The target is the ATPase component of an ABC-type sugar transport system from Caballeronia.

Target sequence: MIYVSSHRQPRDVLNCLEDKLPSVSTSKLGSASELLVGPNAWLVTLTPSQYGSTVKVQKSSEDYGGLPEPEMRFDIARCTT

Starting antibody Fv, with heavy (H:) and light (L:) chains each numbered sequentially: VH: QVQLQESGPGLVKPSETLSLTCTVSGFTSSYEDIHWVRQAPGKGLEWLGVITLDGDTLYNTPFTSRLTISVDTSKNQFSLKLSSVTAADTAVYYCARELNAILDHWGQGTLVTVSS VL: EIVLTQSPDFQSVTPKEKVTITCRASQSVGSFLHWYQQKPDQSPKLLIKHASTLESGIPSRFSGSGSGTDFTLTINSLEAEDAATYYCQQYYSVRRTFGQGTKLEIK

Backbone model:
Amino acid sequence: MIYVSSHRQPRDVLNCLEDKLPSVSTSKLGSASELLVGPNAWLVTLTPSQYGSTVKVQKSSEDYGGLPEPEMRFDIARCTT
Amino acid sequence: QVQLQESGPGLVKPSETLSLTCTVSGFTSSYEDIHWVRQAPGKGLEWLGVITLDGDTLYNTPFTSRLTISVDTSKNQFSLKLSSVTAADTAVYYCARELNAILDHWGQGTLVTVSS
Amino acid sequence: EIVLTQSPDFQSVTPKEKVTITCRASQSVGSFLHWYQQKPDQSPKLLIKHASTLESGIPSRFSGSGSGTDFTLTINSLEAEDAATYYCQQYYSVRRTFGQGTKLEIK
């Protein structure tokens, strides 16, 4: 599980994640955005905060052969900093 | 226009550390990551790793114990260090800029020969 | 590791002929594949991005197609200047991998 607070606005973070992460399926849940990465390998929840964004990353309990965790951490870091 | 240039010693002795610098000019975005790729003589391209302007790195798995990539943003310089080199590390080394998932600008490459 | 296998490894071709180079991935990479051209003693140059999009400044005789595991680079009406080695590269993973290359020579 990864939790990141970012000063980047949700639209900017979302655009970066959709550009950098492979096989992304995005849906809205209220003001939050949910990104399914790979075939159900990772769930990324992007939530607006007062001065930026909160990003929560959860790995599926099943092994669907998605991106390894180090690659996910690298992609999240480059889109939130 | 983005330009990249590799520099460093052309000859390195076995077991020593290969050290290279990539100098980059013309950056336009904080999303511009720098990749290192090498090519042994007569062989194909081998990806080594990537670094962000904030210093985040990811290395190709066989190199994780020997490879260090770093950045000095005040000079727009990116460094590659590969420790414990052997003849198998003889190659042309390139740095390349990533923008929008594309390695769209490459340096000219610098040949590093590992020989006693 | 995502392995890219190109075919053929080498081909000698007559100018003005159509050339087809294939790249097969060991797993699906969607459309996350680029094609590069490398001439002797030069760095790689981007030709086709995102499997099928021609890079700006590249002649229209180059085209790319495919998705998933099977990709094709096509050169319609080969020119002498197209003698080079061609590489596919997947970017589904941050850890890029390249095909072994296809060397084209002109008869």

Every complex described here is a computed model, and every binding outcome is a prediction drawn from those models, not a measurement.

Round 1 makes the swap L:V94L. The valine rests against the target's F74 and hydrogen-bonds through its backbone to E71 (target residues carry no prefix). The swap is predicted to diminish binding, so the starting design stays. The variant cannot be placed reliably on the target, but leucine is longer and branches farther out, which suggests a poor fit in a confined spot.

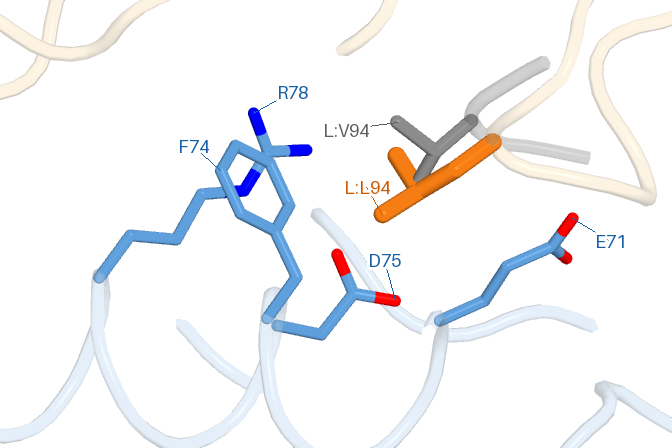
L:V94L beside E71, F74, D75 and R78, with the old side chain in gray, the new one in orange and target residues in blue. These views use one predicted model apiece and draw its polar contacts as dashes; the discussion ignores those that don't recur across predictions.

Round 2 tries H:T57R/H:E98W/L:Y92N. H:T57 only grazes F74, H:E98 forms salt bridges with K20 and R78, and L:Y92 lies against P22. Together the swaps are predicted to diminish binding and are dropped. The new contacts are uncertain. Removing an acid from between two basic residues is a plausible cost, though any of the three could contribute.

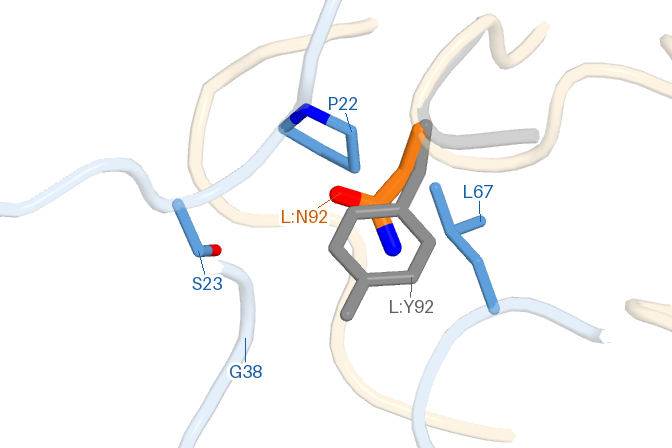
L:Y92N near P22, S23 and L67, overlaid on the earlier design's pose.

In round 3 the swaps are H:Y31H/H:D33I/H:T57R. H:Y31 hydrogen-bonds to R8 and touches C16, H:D33 pairs with the charge of R78, and H:T57 sits at the edge of F74. Predicted binding diminishes, and the start is kept. No dependable structure emerges, but isoleucine cannot replace the aspartate's salt bridge, which may account for part of the loss.

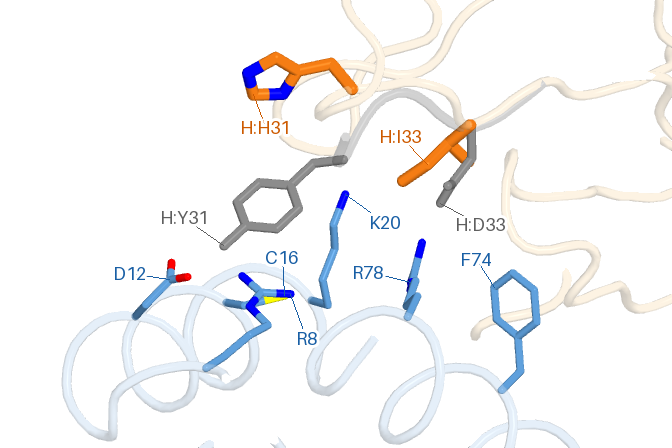
H:Y31H/H:D33I overlaid on the earlier design's pose, with R8, C16, K20 and R78.

Round 4 pairs two swaps, H:D56V/L:F32R. The aspartate lies against F74, and the phenylalanine against P22. The pair is predicted to boost binding greatly and becomes the best design so far. H:V56 touches both F74 and A77, while L:R32 keeps the contact with P22. Covering a nonpolar patch with valine probably avoids the cost of stripping water from a carboxylate, although neither swap is tested alone.

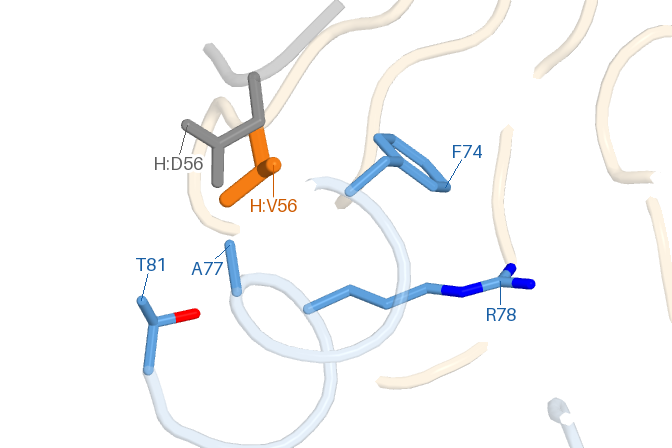
H:D56V among F74, A77, R78 and T81.

Round 5 applies H:L58W to a leucine that contacts E71 and F74. This is predicted to diminish binding, so leucine stays. Tryptophan reaches P70 as well, and H:D33 gains a salt bridge to K20. However, H:T52 loses F74, H:V56 loses A77 and L:S93 loses its hydrogen bond to E71. The bulky double ring may make room for itself at its neighbors' expense.

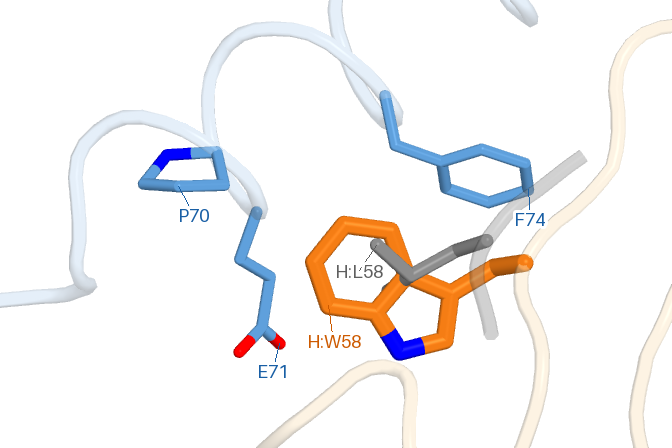
H:L58W next to P70, E71 and F74.

Round 6 brings H:D54N/L:R32L/L:Y92M. H:D54 touches T81, and both light-chain residues touch P22. Predicted binding is essentially unchanged, and the swaps are not kept. The asparagine only brushes T81, leucine and methionine both hold on to P22, and H:Y31 and H:D33 gain polar contacts with K20. The proline seems to accept several kinds of side chain, though gains and losses could be cancelling.

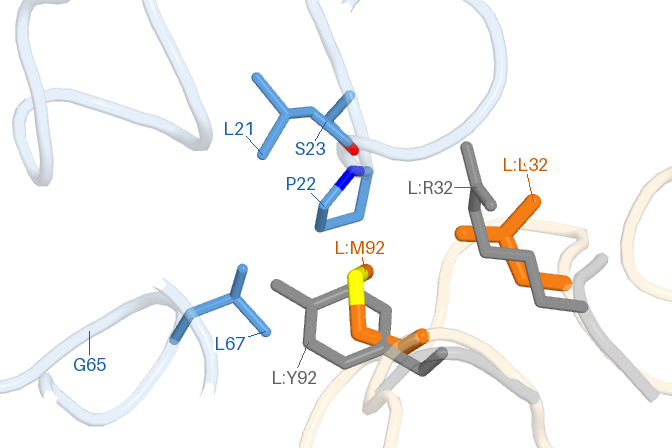
L:R32L/L:Y92M around L21, P22, S23 and L67.

Round 7, H:D33E, lengthens an acid that forms a salt bridge with R78. The swap is predicted to boost binding and joins the best design so far. Glutamate keeps the bridge, L:S93 moves its hydrogen bond from E71 to D75, and L:V94 settles against E71. The extra methylene may let the charges meet at a more comfortable geometry.

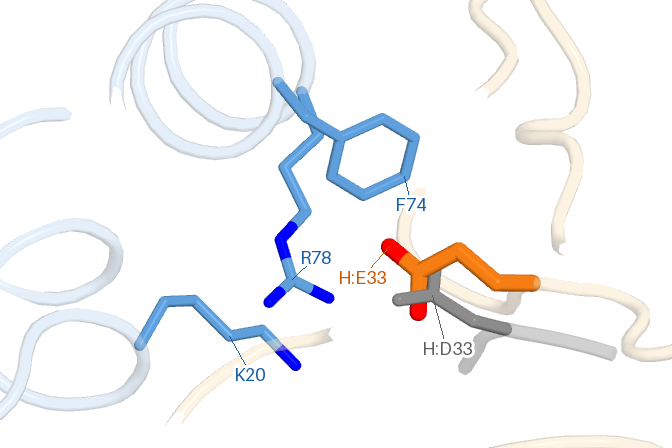
H:D33E with K20, F74 and R78.

Round 8 introduces three charges with H:Y31E/H:V56E/H:L58K. The tyrosine hydrogen-bonds to R8 and D12, the valine covers F74 and A77, and the leucine spans P70, E71 and F74. The set is predicted to diminish binding sharply and is discarded. Its position on the target is unresolved, but charges on both sides of the F74 ring would probably suit that nonpolar surface poorly.

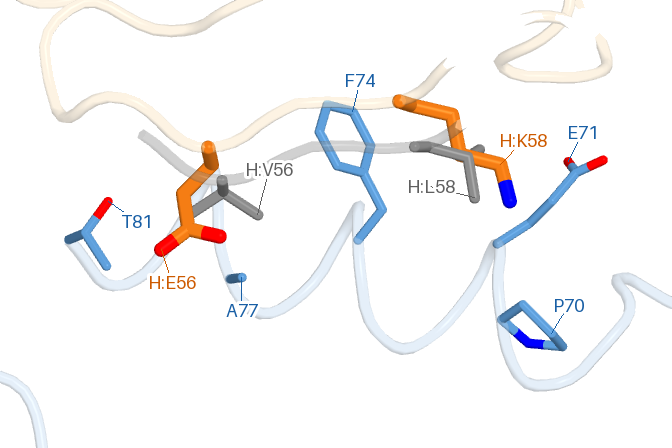
H:V56E/H:L58K near P70, E71, F74 and A77.

Round 9 tests H:T52W/L:Y92V/L:V94I. H:T52 touches F74, L:Y92 touches P22, and L:V94 nestles among E71, F74 and R78. Binding is predicted to diminish greatly, so the round 7 design stands. With no trustworthy arrangement to inspect, crowding from two enlarged side chains beside F74 is only a possible explanation.

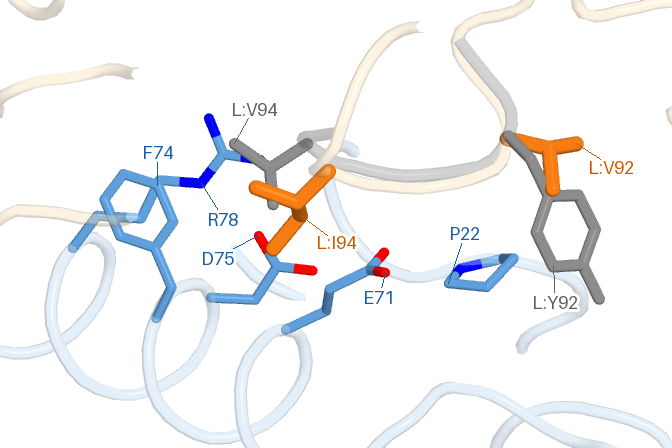
L:Y92V/L:V94I overlaid on the earlier design's pose, with P22, E71, F74 and R78.

Round 10 changes only the valine among E71, F74 and R78, through L:V94Y. Tyrosine is predicted to diminish binding by a wide margin and is set aside. The model settles on no clear complex. If leucine is already an awkward fit here, a rigid aromatic ring is likely harder still to accommodate.

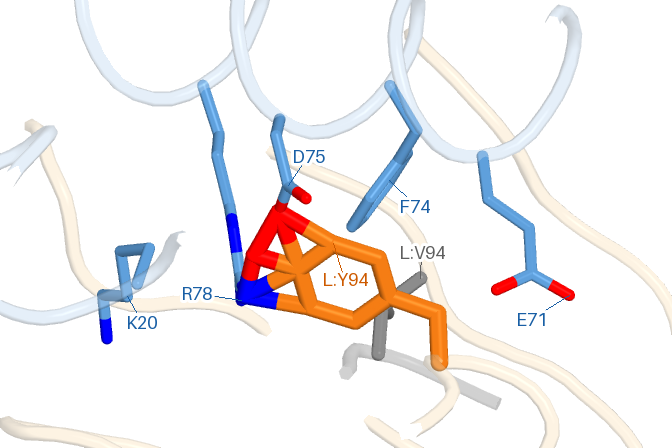
L:V94Y with K20, E71, F74, D75 and R78.

Round 11 makes H:T57S/H:L58Y, where the threonine skims F74 and the leucine covers P70, E71 and F74. Predicted binding holds about level, and the best design so far is unchanged. Both new residues keep their predecessors' contacts. The light chain gains hydrogen bonds to E71 and the D19 backbone but loses one to D75, and H:V56 slips off A77. A single ring at H:58 appears to be tolerated.

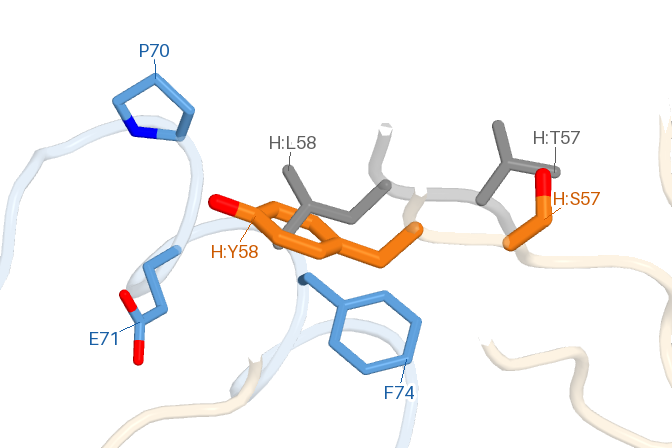
H:T57S/H:L58Y beside P70, E71 and F74.

Round 12 combines H:V56T/H:T57L/L:R95L. The valine contacts F74 and A77, the threonine hardly reaches F74, and the arginine forms a salt bridge with E71. These swaps are predicted to diminish binding severely, and none is kept. H:T56 retains F74 but loses A77, H:L57 remains peripheral, and L:L95 touches E71 without balancing its charge. The missing salt bridge and the more polar side chain at H:56 are both plausible causes.

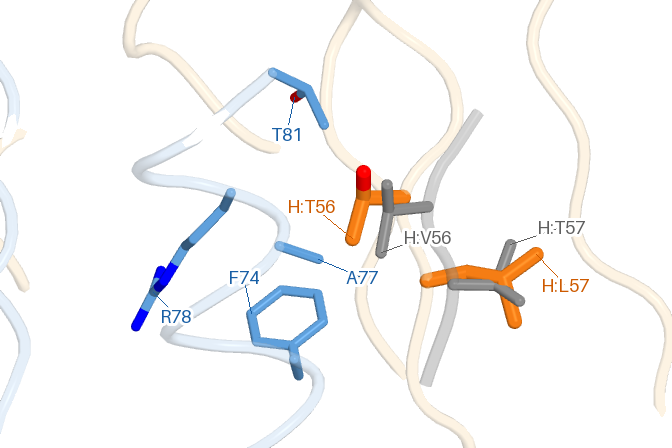
H:V56T/H:T57L near F74, A77, R78 and T81.

Round 13 is H:V50K, at another valine that rests on F74. The swap is predicted to diminish binding greatly, and valine remains. The lysine's contacts cannot be read with confidence, but a long, charged side chain would probably find neither room nor enough water here, and nearby R78 could repel it.

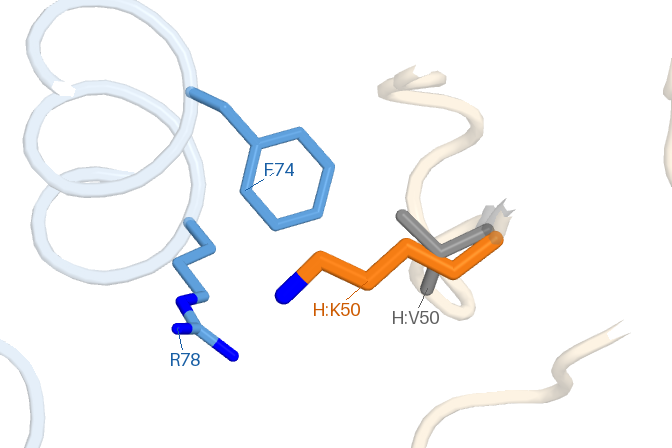
H:V50K beside F74 and R78, overlaid on the earlier design's pose.

In round 14, L:V94M puts a flexible, unbranched side chain where valine meets E71, F74 and R78. Predicted binding diminishes steeply, so this swap is dropped too. Again there is no reliable structure. Leucine, tyrosine and methionine each lose as single swaps, which suggests that L:94 needs compactness as well as nonpolar character.

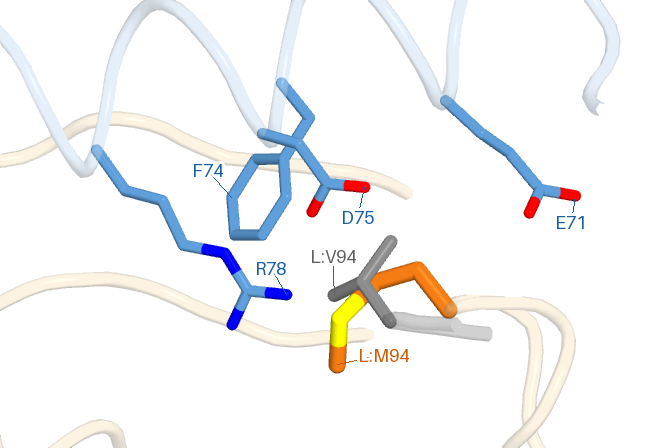
L:V94M among E71, F74, D75 and R78.

Round 15 tries H:E98Q/H:A101W/L:R32I. H:E98 forms a salt bridge with R78, H:A101 has no lasting target contact, and L:R32 lies on P22 while hydrogen-bonding to the L21 backbone. The combination is predicted to diminish binding heavily and is not carried forward. Its placement is uncertain, so the effects of a neutralized acid, a bulky tryptophan and a missing hydrogen-bond donor cannot be separated.

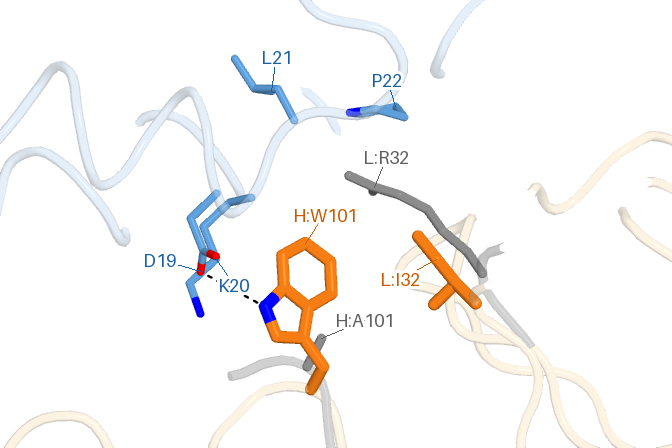
H:A101W/L:R32I near D19, K20, L21 and P22.

Round 16 makes L:S93R at a serine that touches L67 and hydrogen-bonds to D75. The prediction shows little difference in binding, and serine stays. Arginine keeps L67 and forms a salt bridge with E71, but L:R32 loses its packing against P22, as does L:R95 against E71. The new ion pair may simply be offset by these losses.

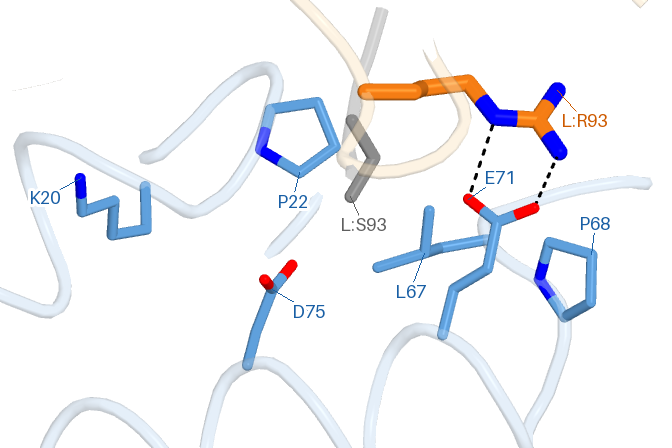
L:S93R with P22, L67, E71 and D75.

Round 17 introduces H:V56I/H:L58F/H:A101S. The valine covers F74 and A77, the leucine covers P70, E71 and F74, and the alanine makes no consistent contact. The set is predicted to boost binding and becomes the best design so far. Isoleucine extends to T81, phenylalanine keeps the leucine's partners, and serine hydrogen-bonds to D19. L:R32 also gains a hydrogen bond to the E18 backbone. Fuller packing and new polar contacts seem to outweigh the loss of the L:S93 bond to D75 and the approach of H:E98 to the like-charged D19, though no single swap can take the credit.

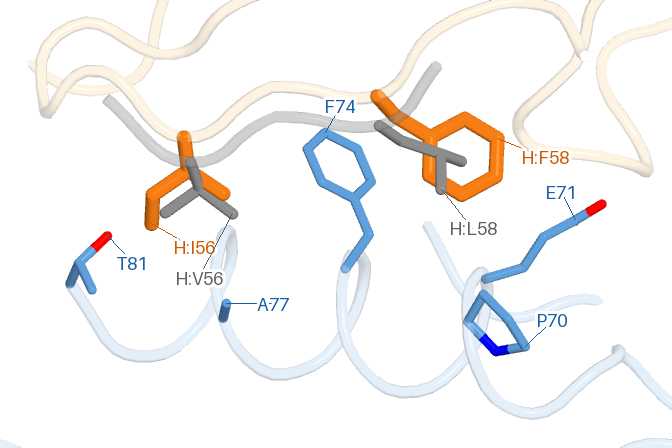
H:V56I/H:L58F beside P70, E71, F74, A77 and T81.

Round 18 tests an isomer, H:I56L, where isoleucine touches F74, A77 and T81. Binding is predicted to stay much the same, so isoleucine is retained. Leucine keeps A77 and trades F74 and T81 for R78, while H:T52 loses its contact with R78. Nonpolar character seems to matter more here than exact branching.

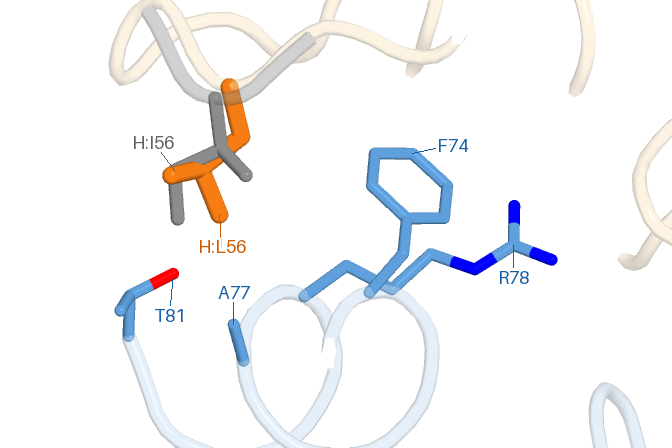
H:I56L among F74, A77, R78 and T81.

The best design overall is the one from round 17. It differs from the start by H:D33E/H:D56I/H:L58F/H:A101S/L:F32R, which together are predicted to boost binding greatly.

Its sequence is: VH: QVQLQESGPGLVKPSETLSLTCTVSGFTSSYEEIHWVRQAPGKGLEWLGVITLDGITFYNTPFTSRLTISVDTSKNQFSLKLSSVTAADTAVYYCARELNSILDHWGQGTLVTVSS VL: EIVLTQSPDFQSVTPKEKVTITCRASQSVGSRLHWYQQKPDQSPKLLIKHASTLESGIPSRFSGSGSGTDFTLTINSLEAEDAATYYCQQYYSVRRTFGQGTKLEIK

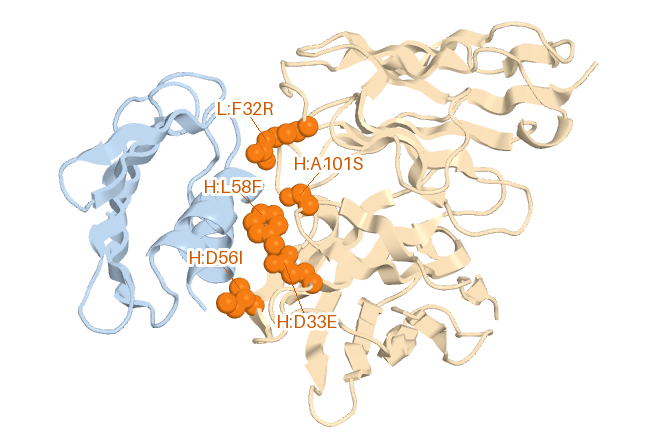
The whole final complex, with the target in pale blue, the binder in pale orange and the side chains that differ from the start as orange spheres.

Against this target, the predictions favor a close-fitting, largely nonpolar cradle around F74. That means compact residues at H:50, H:52 and L:94, a branched aliphatic side chain at H:56 reaching toward A77, and leucine or a single aromatic ring at H:58. Valine at L:94 is especially well supported, since every replacement tried alone fares worse.

Around that cradle, the models favor complementary charges: glutamate at H:33 facing R78, an acid at H:98 facing K20 and R78, and arginine at L:95 facing E71. Of these, only H:33 is tested in isolation. Hydrogen bonds complete the rim, from H:Y31 to D12, H:D54 to T81, H:S101 to D19, L:S93 to E71, and L:R32 to the backbone of E18 through L21. L:93 appears more permissive, as do the residues covering P22, L:32 and L:92.

The predictions argue against larger side chains at L:94, lysine at H:50 and tryptophan at H:58. With less certainty, because the evidence comes from combined swaps, they also discourage polar or charged residues at H:56, a charge at H:58, and any swap that gives up the salt bridges to R78 or E71.